Notes on redesigning a small helical binder for flavin reductase

The target is flavin reductase from Actinomycetes; the sequence here may be only one domain of it.

Target: MASTDDLAPVDADVTELRRLLSHQASTVAVVTAPGPPLTGFTATSFTTVSLRPPVVSFCLDTAASSWPAVAVARHVGVHLLAHHQQDLARTFATSGIDRFAAPTRWRPGPEEVPVLADTLAWMLCRVIDRVTVGSHAIVLAEPELLHRADAGSPLLYHRGGYTGLPVAREAAR

Starting binder: GYTEDDEWIAFQNFKAVQVEAGQIIVDGKASPEERQRILELLDAARQRWIRINRALGLPDEFLNIH

Backbone model:
């Protein structure tokens, strides 16, 4: 009768841990790289690999229009998007457009990396490795310069959609 | 068929393998065989996540393919 909600924890195993973690949300990032042409793409796969040494990673399909620039870039910009920036995330996930045209607000940043306006945080990262396997690459990078906004809340990816705090939002179909 | 829970579990697995692969690459102590194995697991986890997304009709915008 009693649900395990009530009291007793279960022993951790990989299957149970993955089920528990199904409730974890993920931040939405935009990665930019210097041109020509200026490049940027929306990443749901941004993650921290290590704090000491400081290493972050993201994955990208090698057929993506952004890959040629990312494949050779010394530095990339990684932008953690604010909760109201769903349209920016969609722009940087749309093929066949100039993602840096209006209404995208951006400026040249250090190491020629485009910096997007009004994000929750951004970092200049030095690319330390790019490893291809199958049809994609994992890119590893070391943050060198950091900037964060004074206040704000993140744009999140969760269960196939964008959401944020305090207003949750499902992905459009 | 798949559900949205299946998509989220697949995404979390992809992210977990990505973290492990990144740690192995940064550490530099894995054999070439161990390194290749984790990269193949990463690709397989990613491909499974993509398949589930597409089977559910979810927008491609989340898939890191642009």
């Amino acid at each position: 009768m009693a649900s395990t909600d009530d009291l007793a924890p279960v022993d951790a195993d990989v299957t149970e841990l993955r089920r528990l973690l199904s409730h974890q949300a993920s931040t939405v990032a935009v990665v930019t790289a210097p041109g020509p042409p200026l490049t940027g793409f929306t990443a749901t796969s941004f993650t921290t690999v290590s704090l000491r040494p400081p290493v972050v990673s993201f994955c990208l399909d090698t057929a993506a229009s952004s890959w040629p620039a990312v494949a050779v870039a010394r530095h990339v910009g990684v932008h953690l998007l604010a909760h109201h920036q769903q349209d920016l995330a969609r722009t940087f996930a749309t093929s066949g457009i100039d993602r840096f045209a209006a209404p995208t607000r951006w400026r040249p940043g250090p190491e020629e990396v485009p910096v997007l306006a009004d994000t929750l945080a951004w970092m200049l990262c030095r690319v330390i490795d790019r490893v291809t396997v199958g049809s994609h690459a994992i890119v590893l990078a070391e943050p060198e310069l950091l900037h964060r906004a004074d206040a704000g809340s993140p744009l999140l990816y969760h269960r196939g959609g964008y959401t944020g705090l305090p207003v949750a939002r499902e992905a459009a179909r | 068929g798949y559900t949205e829970d299946d998509e989220w579990i697949a995404f979390q697995n992809f992210k977990a393998v990505q973290v492990e692969a990144g740690q192995i690459i940064v550490d530099g102590k894995a054999s070439p065989e161990e390194r290749q194995r984790i990269l193949e697991l990463l690709d397989a986890a990613r491909q499974r996540w993509i398949r589930i997304n597409r089977a559910l009709g979810l927008p491609d915008e989340f898939l890191n393919i642009h």

Every structure and every binding outcome below is computed, and nothing here has been measured at the bench.

Trial 1 is L58F. Leu58 sits in the binder's C-terminal loop, where it makes only slight contact with the target's Gly160. With this replacement, the binder is predicted to bind just as tightly, so the incumbent stays. Phe58 lies against the target's Arg159 and Gly160. The larger aromatic ring probably explains the wider contact, though that brings no predicted gain.

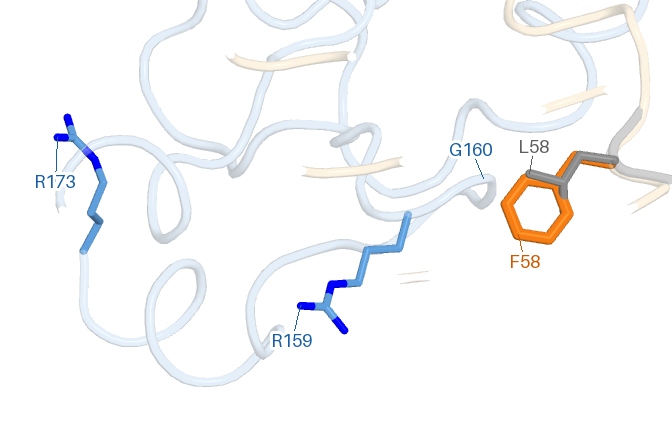
Close-up of L58F, with the old side chain in gray, the new one in orange, and the target's Arg159, Gly160 and Arg173 in blue. In every panel, a dashed line is a polar contact in that particular model; the text goes by what most predictions agree on, which may be fewer bonds.

Trial 2 pairs D43E with L58P. Asp43, in the binder's second helix, packs against the target's Val133 and His136 and hydrogen-bonds to His136. Leu58 still has only its light touch on Gly160. D43E plus L58P: a worse binder, by prediction, and the incumbent stays. Glu43 keeps its old partners and adds Gly134 and hydrogen bonds to Ser135, while Pro58 has no lasting contact. Nearby, Phe62 loses its backbone hydrogen bond to the target's Thr44, and Asn64 loses its own bonds to that residue. Those losses may matter, but the pair can't be split to say which replacement is to blame.

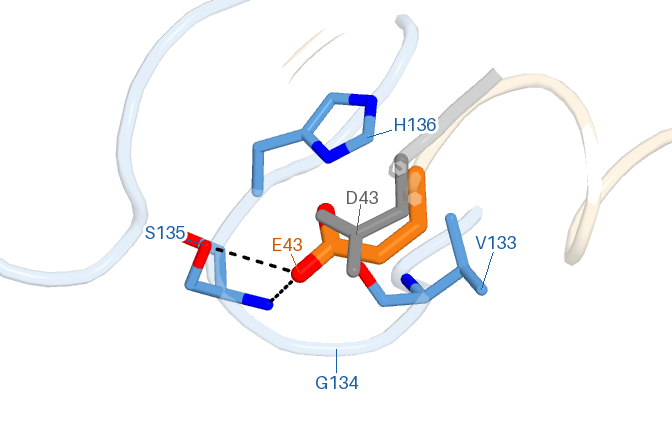
Close-up of D43E beside the target's Val133, Gly134, Ser135 and His136.

Trial 3 is E61D. Glu61, in the C-terminal loop, forms a salt bridge with the target's Arg90 and packs on Tyr162. As for E61D, the binder is expected to end up binding about as well as before, and it isn't carried forward. Asp61 gives up the salt bridge but hydrogen-bonds to Tyr162 and rests on Ala93. The shorter acid probably can't keep the old pairing, and its new contacts may make up for that.

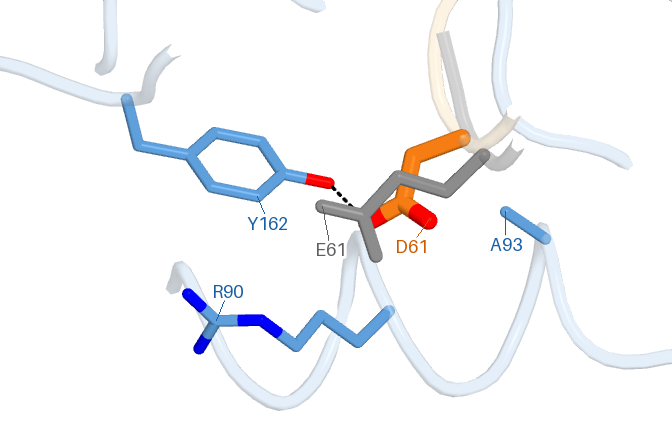
Close-up of E61D with the target's Arg90, Ala93 and Tyr162.

Trial 4 combines F11M and F62V. Phe11, in the first helix, packs on the target's Ser26, Thr44 and Tyr157. Phe62, in the C-terminal loop, covers Thr44, Tyr157, Gly160, Gly161 and Tyr162, and its backbone hydrogen-bonds to Thr44. With both replacements, the binder is modelled as binding just as tightly, so the incumbent stays. Met11 keeps all three contacts. Val62 holds only Tyr157, as might be expected of a much smaller side chain. Why that costs nothing overall isn't clear from the contacts.

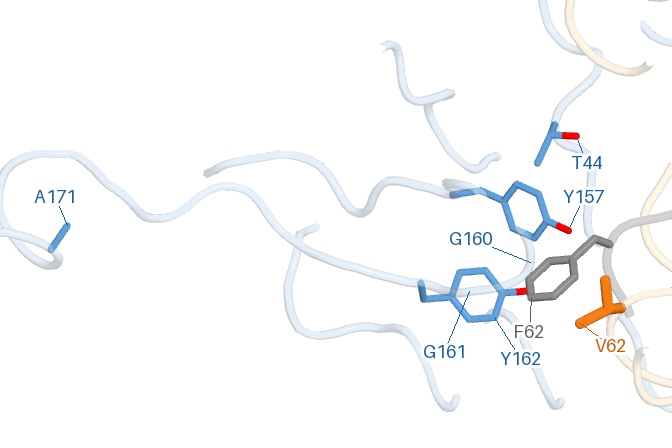
Close-up of F62V with the target's Thr44, Tyr157, Gly160, Gly161, Tyr162 and Ala171.

Trial 5 combines R46E and F62Y. Arg46, in the second helix, forms a salt bridge with the target's Asp61 and packs on His136; Phe62 is the broad aromatic contact just described. R46E plus F62Y: no predicted change in binding, and the incumbent stays. Glu46 keeps only His136, since its negative charge can't pair with Asp61. Tyr62 keeps most of the aromatic packing and the backbone bond. Elsewhere, the binder's Glu4 gains a salt bridge with Arg159, which may offset the lost one.

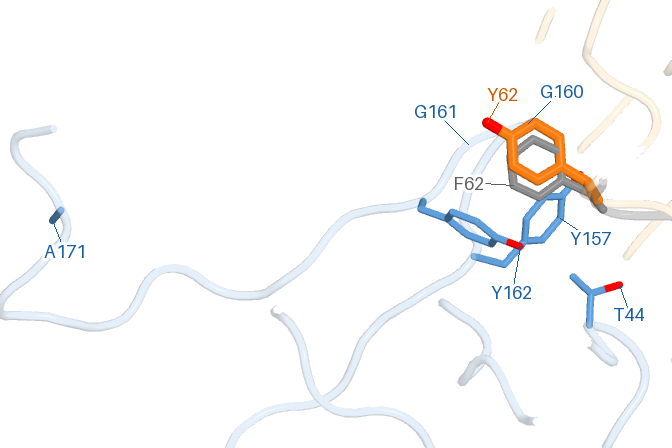
Close-up of F62Y with the target's Thr44, Tyr157, Gly160, Gly161, Tyr162 and Ala171.

Trial 6 is R46P, at the same helix position, where Arg46 pairs with Asp61 and packs on His136. As for R46P, the binder is predicted to end up binding far worse, and the incumbent stays. Pro46 still touches His136, but Asp43 loses its contacts with that histidine and Leu39 loses Val131. Proline fits poorly inside a helix, so a disturbed helix is a likelier cause than the missing salt bridge, which was also absent in trial 5.

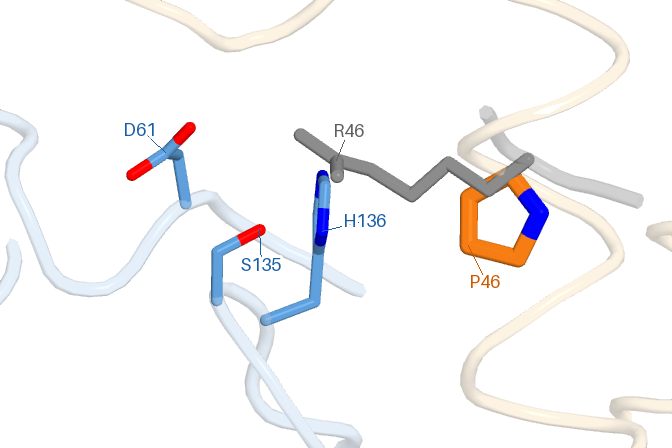
Close-up of R46P with the target's Asp61, Ser135 and His136.

Trial 7 is L58E, back at the loop leucine that lightly touches Gly160. With L58E, the binder is predicted to bind less tightly, and the incumbent stays. Glu58 touches Gly160 no more than leucine did. Around it, Phe62 loses its backbone bond to Thr44 and Asn64 loses its bond to Thr44's backbone, though Asn64 picks up Ala93. A charge may simply suit this spot less well than a nonpolar side chain.

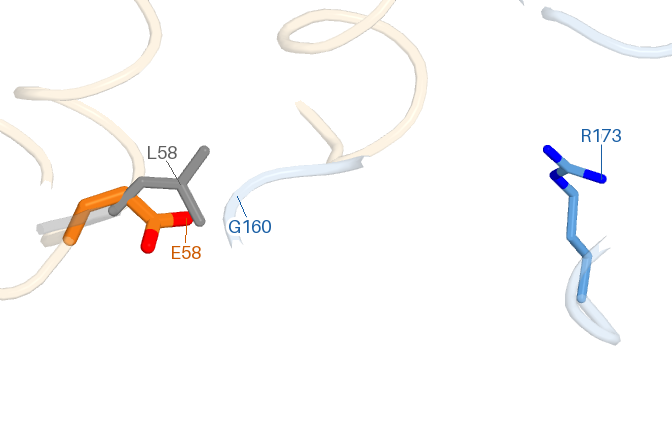
Close-up of L58E with the target's Gly160 and Arg173.

Trial 8 is Q23Y. Gln23, in the first helix, hydrogen-bonds through its side chain to the backbone of the target's Val49. Q23Y: a worse binder, by prediction, so the incumbent stays. Tyr23 only grazes Val49, and the hydrogen bond is gone, which is the likely reason.

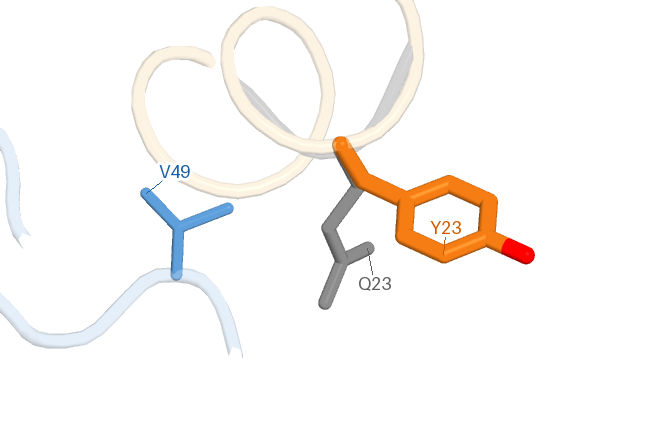
Close-up of Q23Y beside the target's Val49.

Trial 9 is E7F. Glu7, near the start of the first helix, hydrogen-bonds to the target's Tyr157. As for E7F, the binder is expected to bind about as well as before, and the incumbent stays. Phe7 packs on Arg159 and Gly160 instead. Nonpolar contact seems to stand in for the lost polar one.

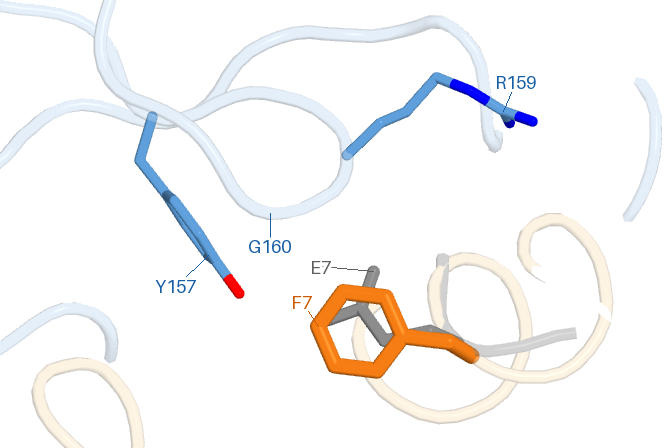
Close-up of E7F with the target's Tyr157, Arg159 and Gly160.

Trial 10 is F11M on its own. Phe11 packs on the target's Ser26, Thr44 and Tyr157. With F11M, the binder is predicted to bind just as tightly, and the incumbent stays. Met11 keeps Thr44 and Tyr157 but not Ser26. Methionine is also large and nonpolar, which probably explains why it is tolerated here.

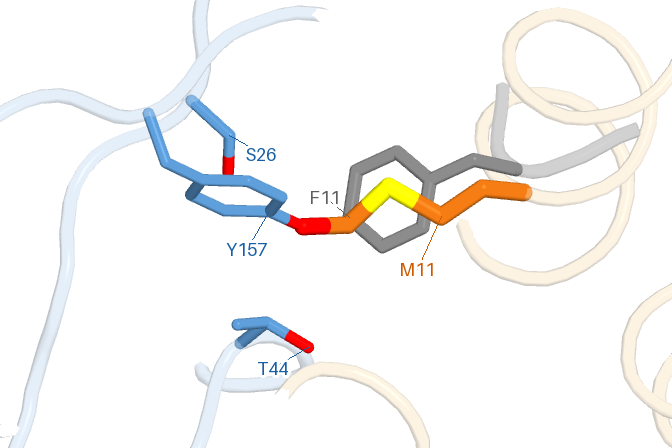
Close-up of F11M with the target's Ser26, Thr44 and Tyr157.

Trial 11 combines N64S and I65V, neighbors in the C-terminal loop. Asn64 packs on the target's Ala43, hydrogen-bonds through its side chain to Thr44, and shares a backbone-to-backbone bond with Asp61. Ile65 packs on Asp61. N64S plus I65V: a better binder, by prediction, and both replacements carry forward into the new incumbent. Ser64 keeps the backbone bond, packs on Phe41 and Leu60, and hydrogen-bonds to the backbone of Thr42. Val65 still packs on Asp61, and Glu4 gains a salt bridge with Arg159. The smaller side chains may let the loop settle better, but the two effects can't be separated.

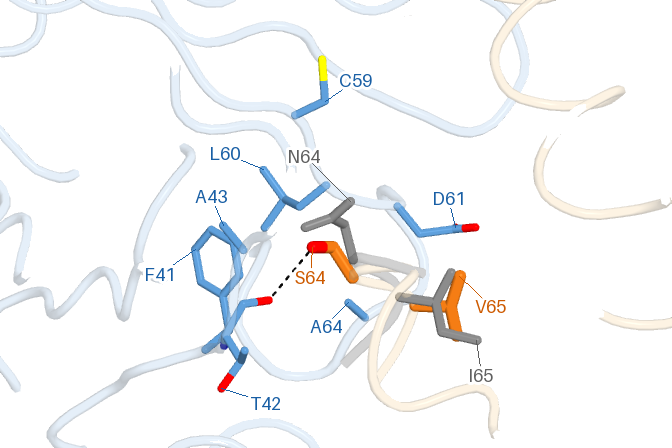
Close-up of N64S and I65V with the target's Phe41, Thr42, Ala43, Cys59, Leu60, Asp61 and Ala64.

Trial 12 adds E4D and R46Y to that design. Glu4, near the start of the first helix, now forms a salt bridge with the target's Arg159, while Arg46 packs on His136. As for this pair, the binder is predicted to end up binding worse, and the incumbent stays. Asp4 barely reaches Arg159, and Tyr46 still packs on His136. The lost salt bridge is a plausible cause, since aspartate is shorter, but R46Y can't be cleared.

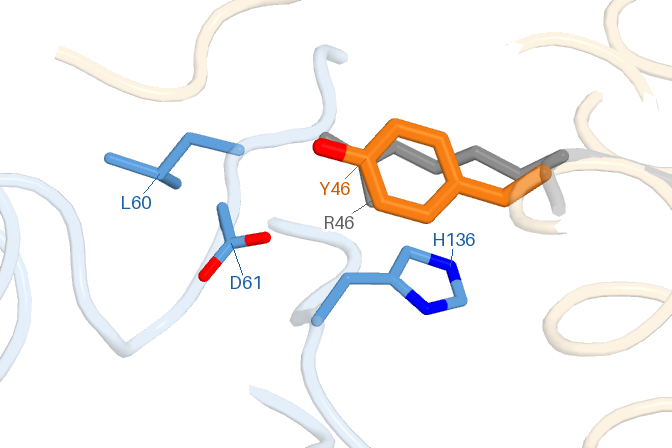
Close-up of R46Y with the target's Leu60, Asp61 and His136.

Trial 13 is F62R. In the incumbent, Phe62 packs on the target's Tyr157, Gly160, Gly161 and Tyr162, and its backbone bonds to Thr44. With F62R, the binder is predicted to bind less tightly, and the incumbent stays. Arg62 keeps the backbone bond and most of the packing, and adds a hydrogen bond to the backbone of Gly160. Even so, Glu4 loses its salt bridge with Arg159. A charged side chain is probably a poor stand-in for an aromatic one here.

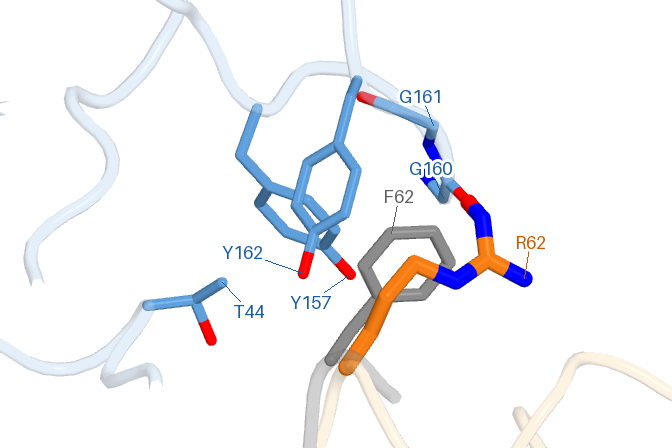
Close-up of F62R with the target's Thr44, Tyr157, Gly160, Gly161 and Tyr162.

Trial 14 combines E61I and V65Y. Glu61 pairs with the target's Arg90 and packs on Tyr162; Val65 packs on Asp61. E61I plus V65Y: a far worse binder, by prediction, and the incumbent stays. Ile61 makes no lasting contact, and Tyr65 only brushes Asp61 and Ala64. Glu4 also loses Arg159, and Trp49 loses Tyr157. Isoleucine has no charge to offer Arg90, which may be part of it, but the shares of the two replacements are unknown.

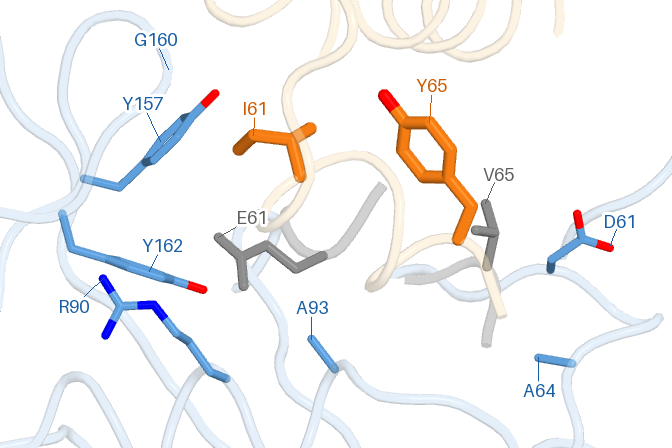
Close-up of E61I and V65Y with the target's Asp61, Ala64, Arg90, Ala93, Tyr157, Gly160 and Tyr162.

Trial 15 is D5E. Asp5, in the first helix, forms a salt bridge with the target's Arg159. As for D5E, the binder is expected to bind about as well as before, and the incumbent stays. Glu5 only skims Arg19 and Arg159, and Glu4 loses its salt bridge too. The contacts alone would suggest a loss; perhaps keeping a negative charge near these arginines is enough.

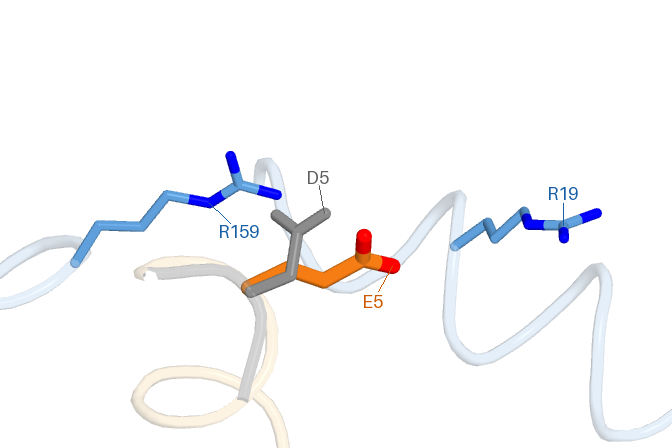
Close-up of D5E with the target's Arg19 and Arg159.

Trial 16 is D5W, replacing the same Asp5 and its salt bridge to Arg159. With D5W, the binder is predicted to bind less tightly, and the incumbent stays. Trp5 packs on Ser22, and the salt bridges from positions 4 and 5 are both gone. They are gone in D5E as well, so the missing negative charge is the likelier difference.

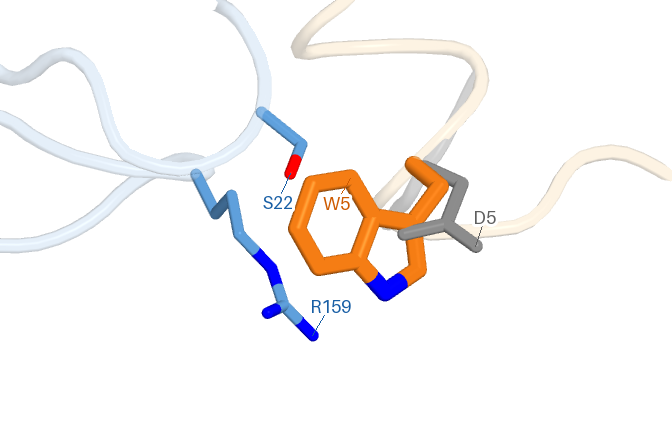
Close-up of D5W with the target's Ser22 and Arg159.

Trial 17 combines F11G and A21R, both in the first helix. Phe11 packs on the target's Ser26, Thr44 and Tyr157, while Ala21 makes slight contact with Ile138. F11G plus A21R: a far worse binder, by prediction, and the incumbent stays. The model can't place this variant reliably on the target, so there are no new contacts to interpret. Glycine offers no side chain to replace the phenylalanine, which may contribute, but A21R could matter as much.

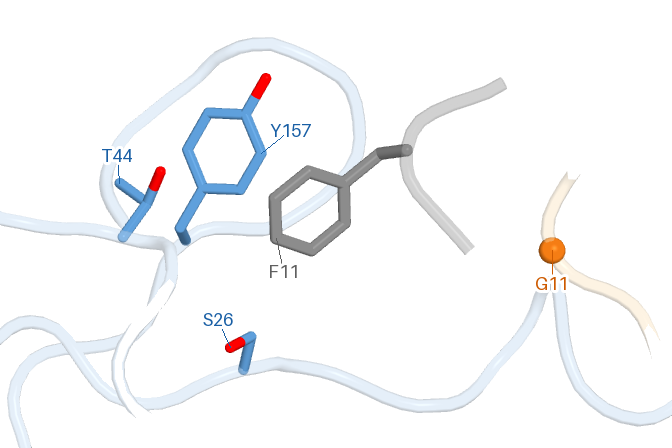
Close-up of F11G, with the variant laid onto the earlier design's pose, beside the target's Ser26, Thr44 and Tyr157.

Trial 18 is N53H. Asn53, late in the second helix, barely meets the target's Tyr157. As for N53H, the binder is predicted to end up binding better, and the replacement carries forward. His53 hydrogen-bonds to Tyr157, and Phe62 regains packing on Thr44. The new polar contact is the likely reason.

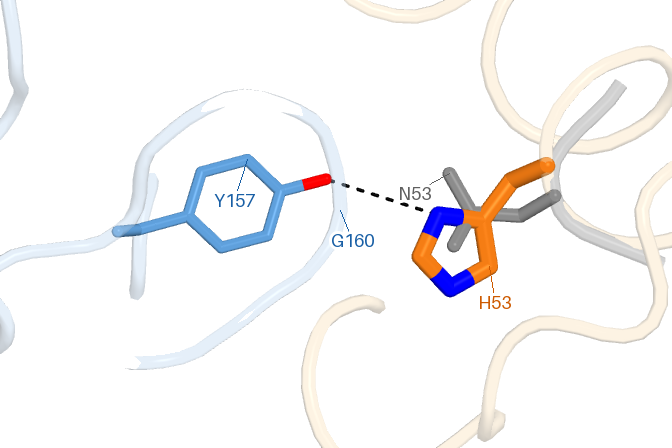
Close-up of N53H with the target's Tyr157 and Gly160.

The best design overall is therefore the starting binder with N64S, I65V and N53H, and it is predicted to bind better than the start.

Final binder: GYTEDDEWIAFQNFKAVQVEAGQIIVDGKASPEERQRILELLDAARQRWIRIHRALGLPDEFLSVH

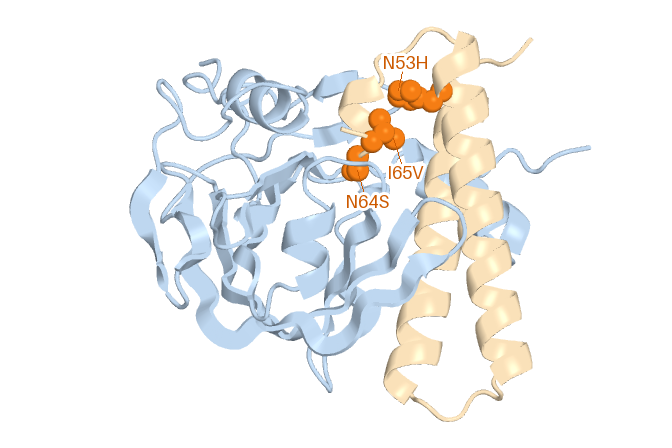
The whole final complex, with the target in pale blue, the binder in pale orange, and the side chains that differ from the start as orange spheres.

As for what this target wants, the predictions favor a large nonpolar side chain at position 11, where Phe and Met do equally well and Gly, tested alongside A21R, does not. Position 62 favors an uncharged side chain: Tyr and Val hold up in paired trials, while Arg alone does worse. Position 58 suits Leu or Phe better than Glu.

Near the target's arginines, keep an acid at position 5 and probably at 61, where Asp is tolerated but Ile, alongside V65Y, fares badly. Position 7 is more forgiving and accepts Phe. Keep Gln at 23 for Val49's backbone, and favor His at 53 for Tyr157. Ser64 and Val65 are favored as a pair.

Above all, avoid proline at 46, inside the second helix. Glu there is tolerated alongside F62Y, and the case against Tyr is clouded by E4D. The doubts at 43 and 4 also remain, since neither was tested alone.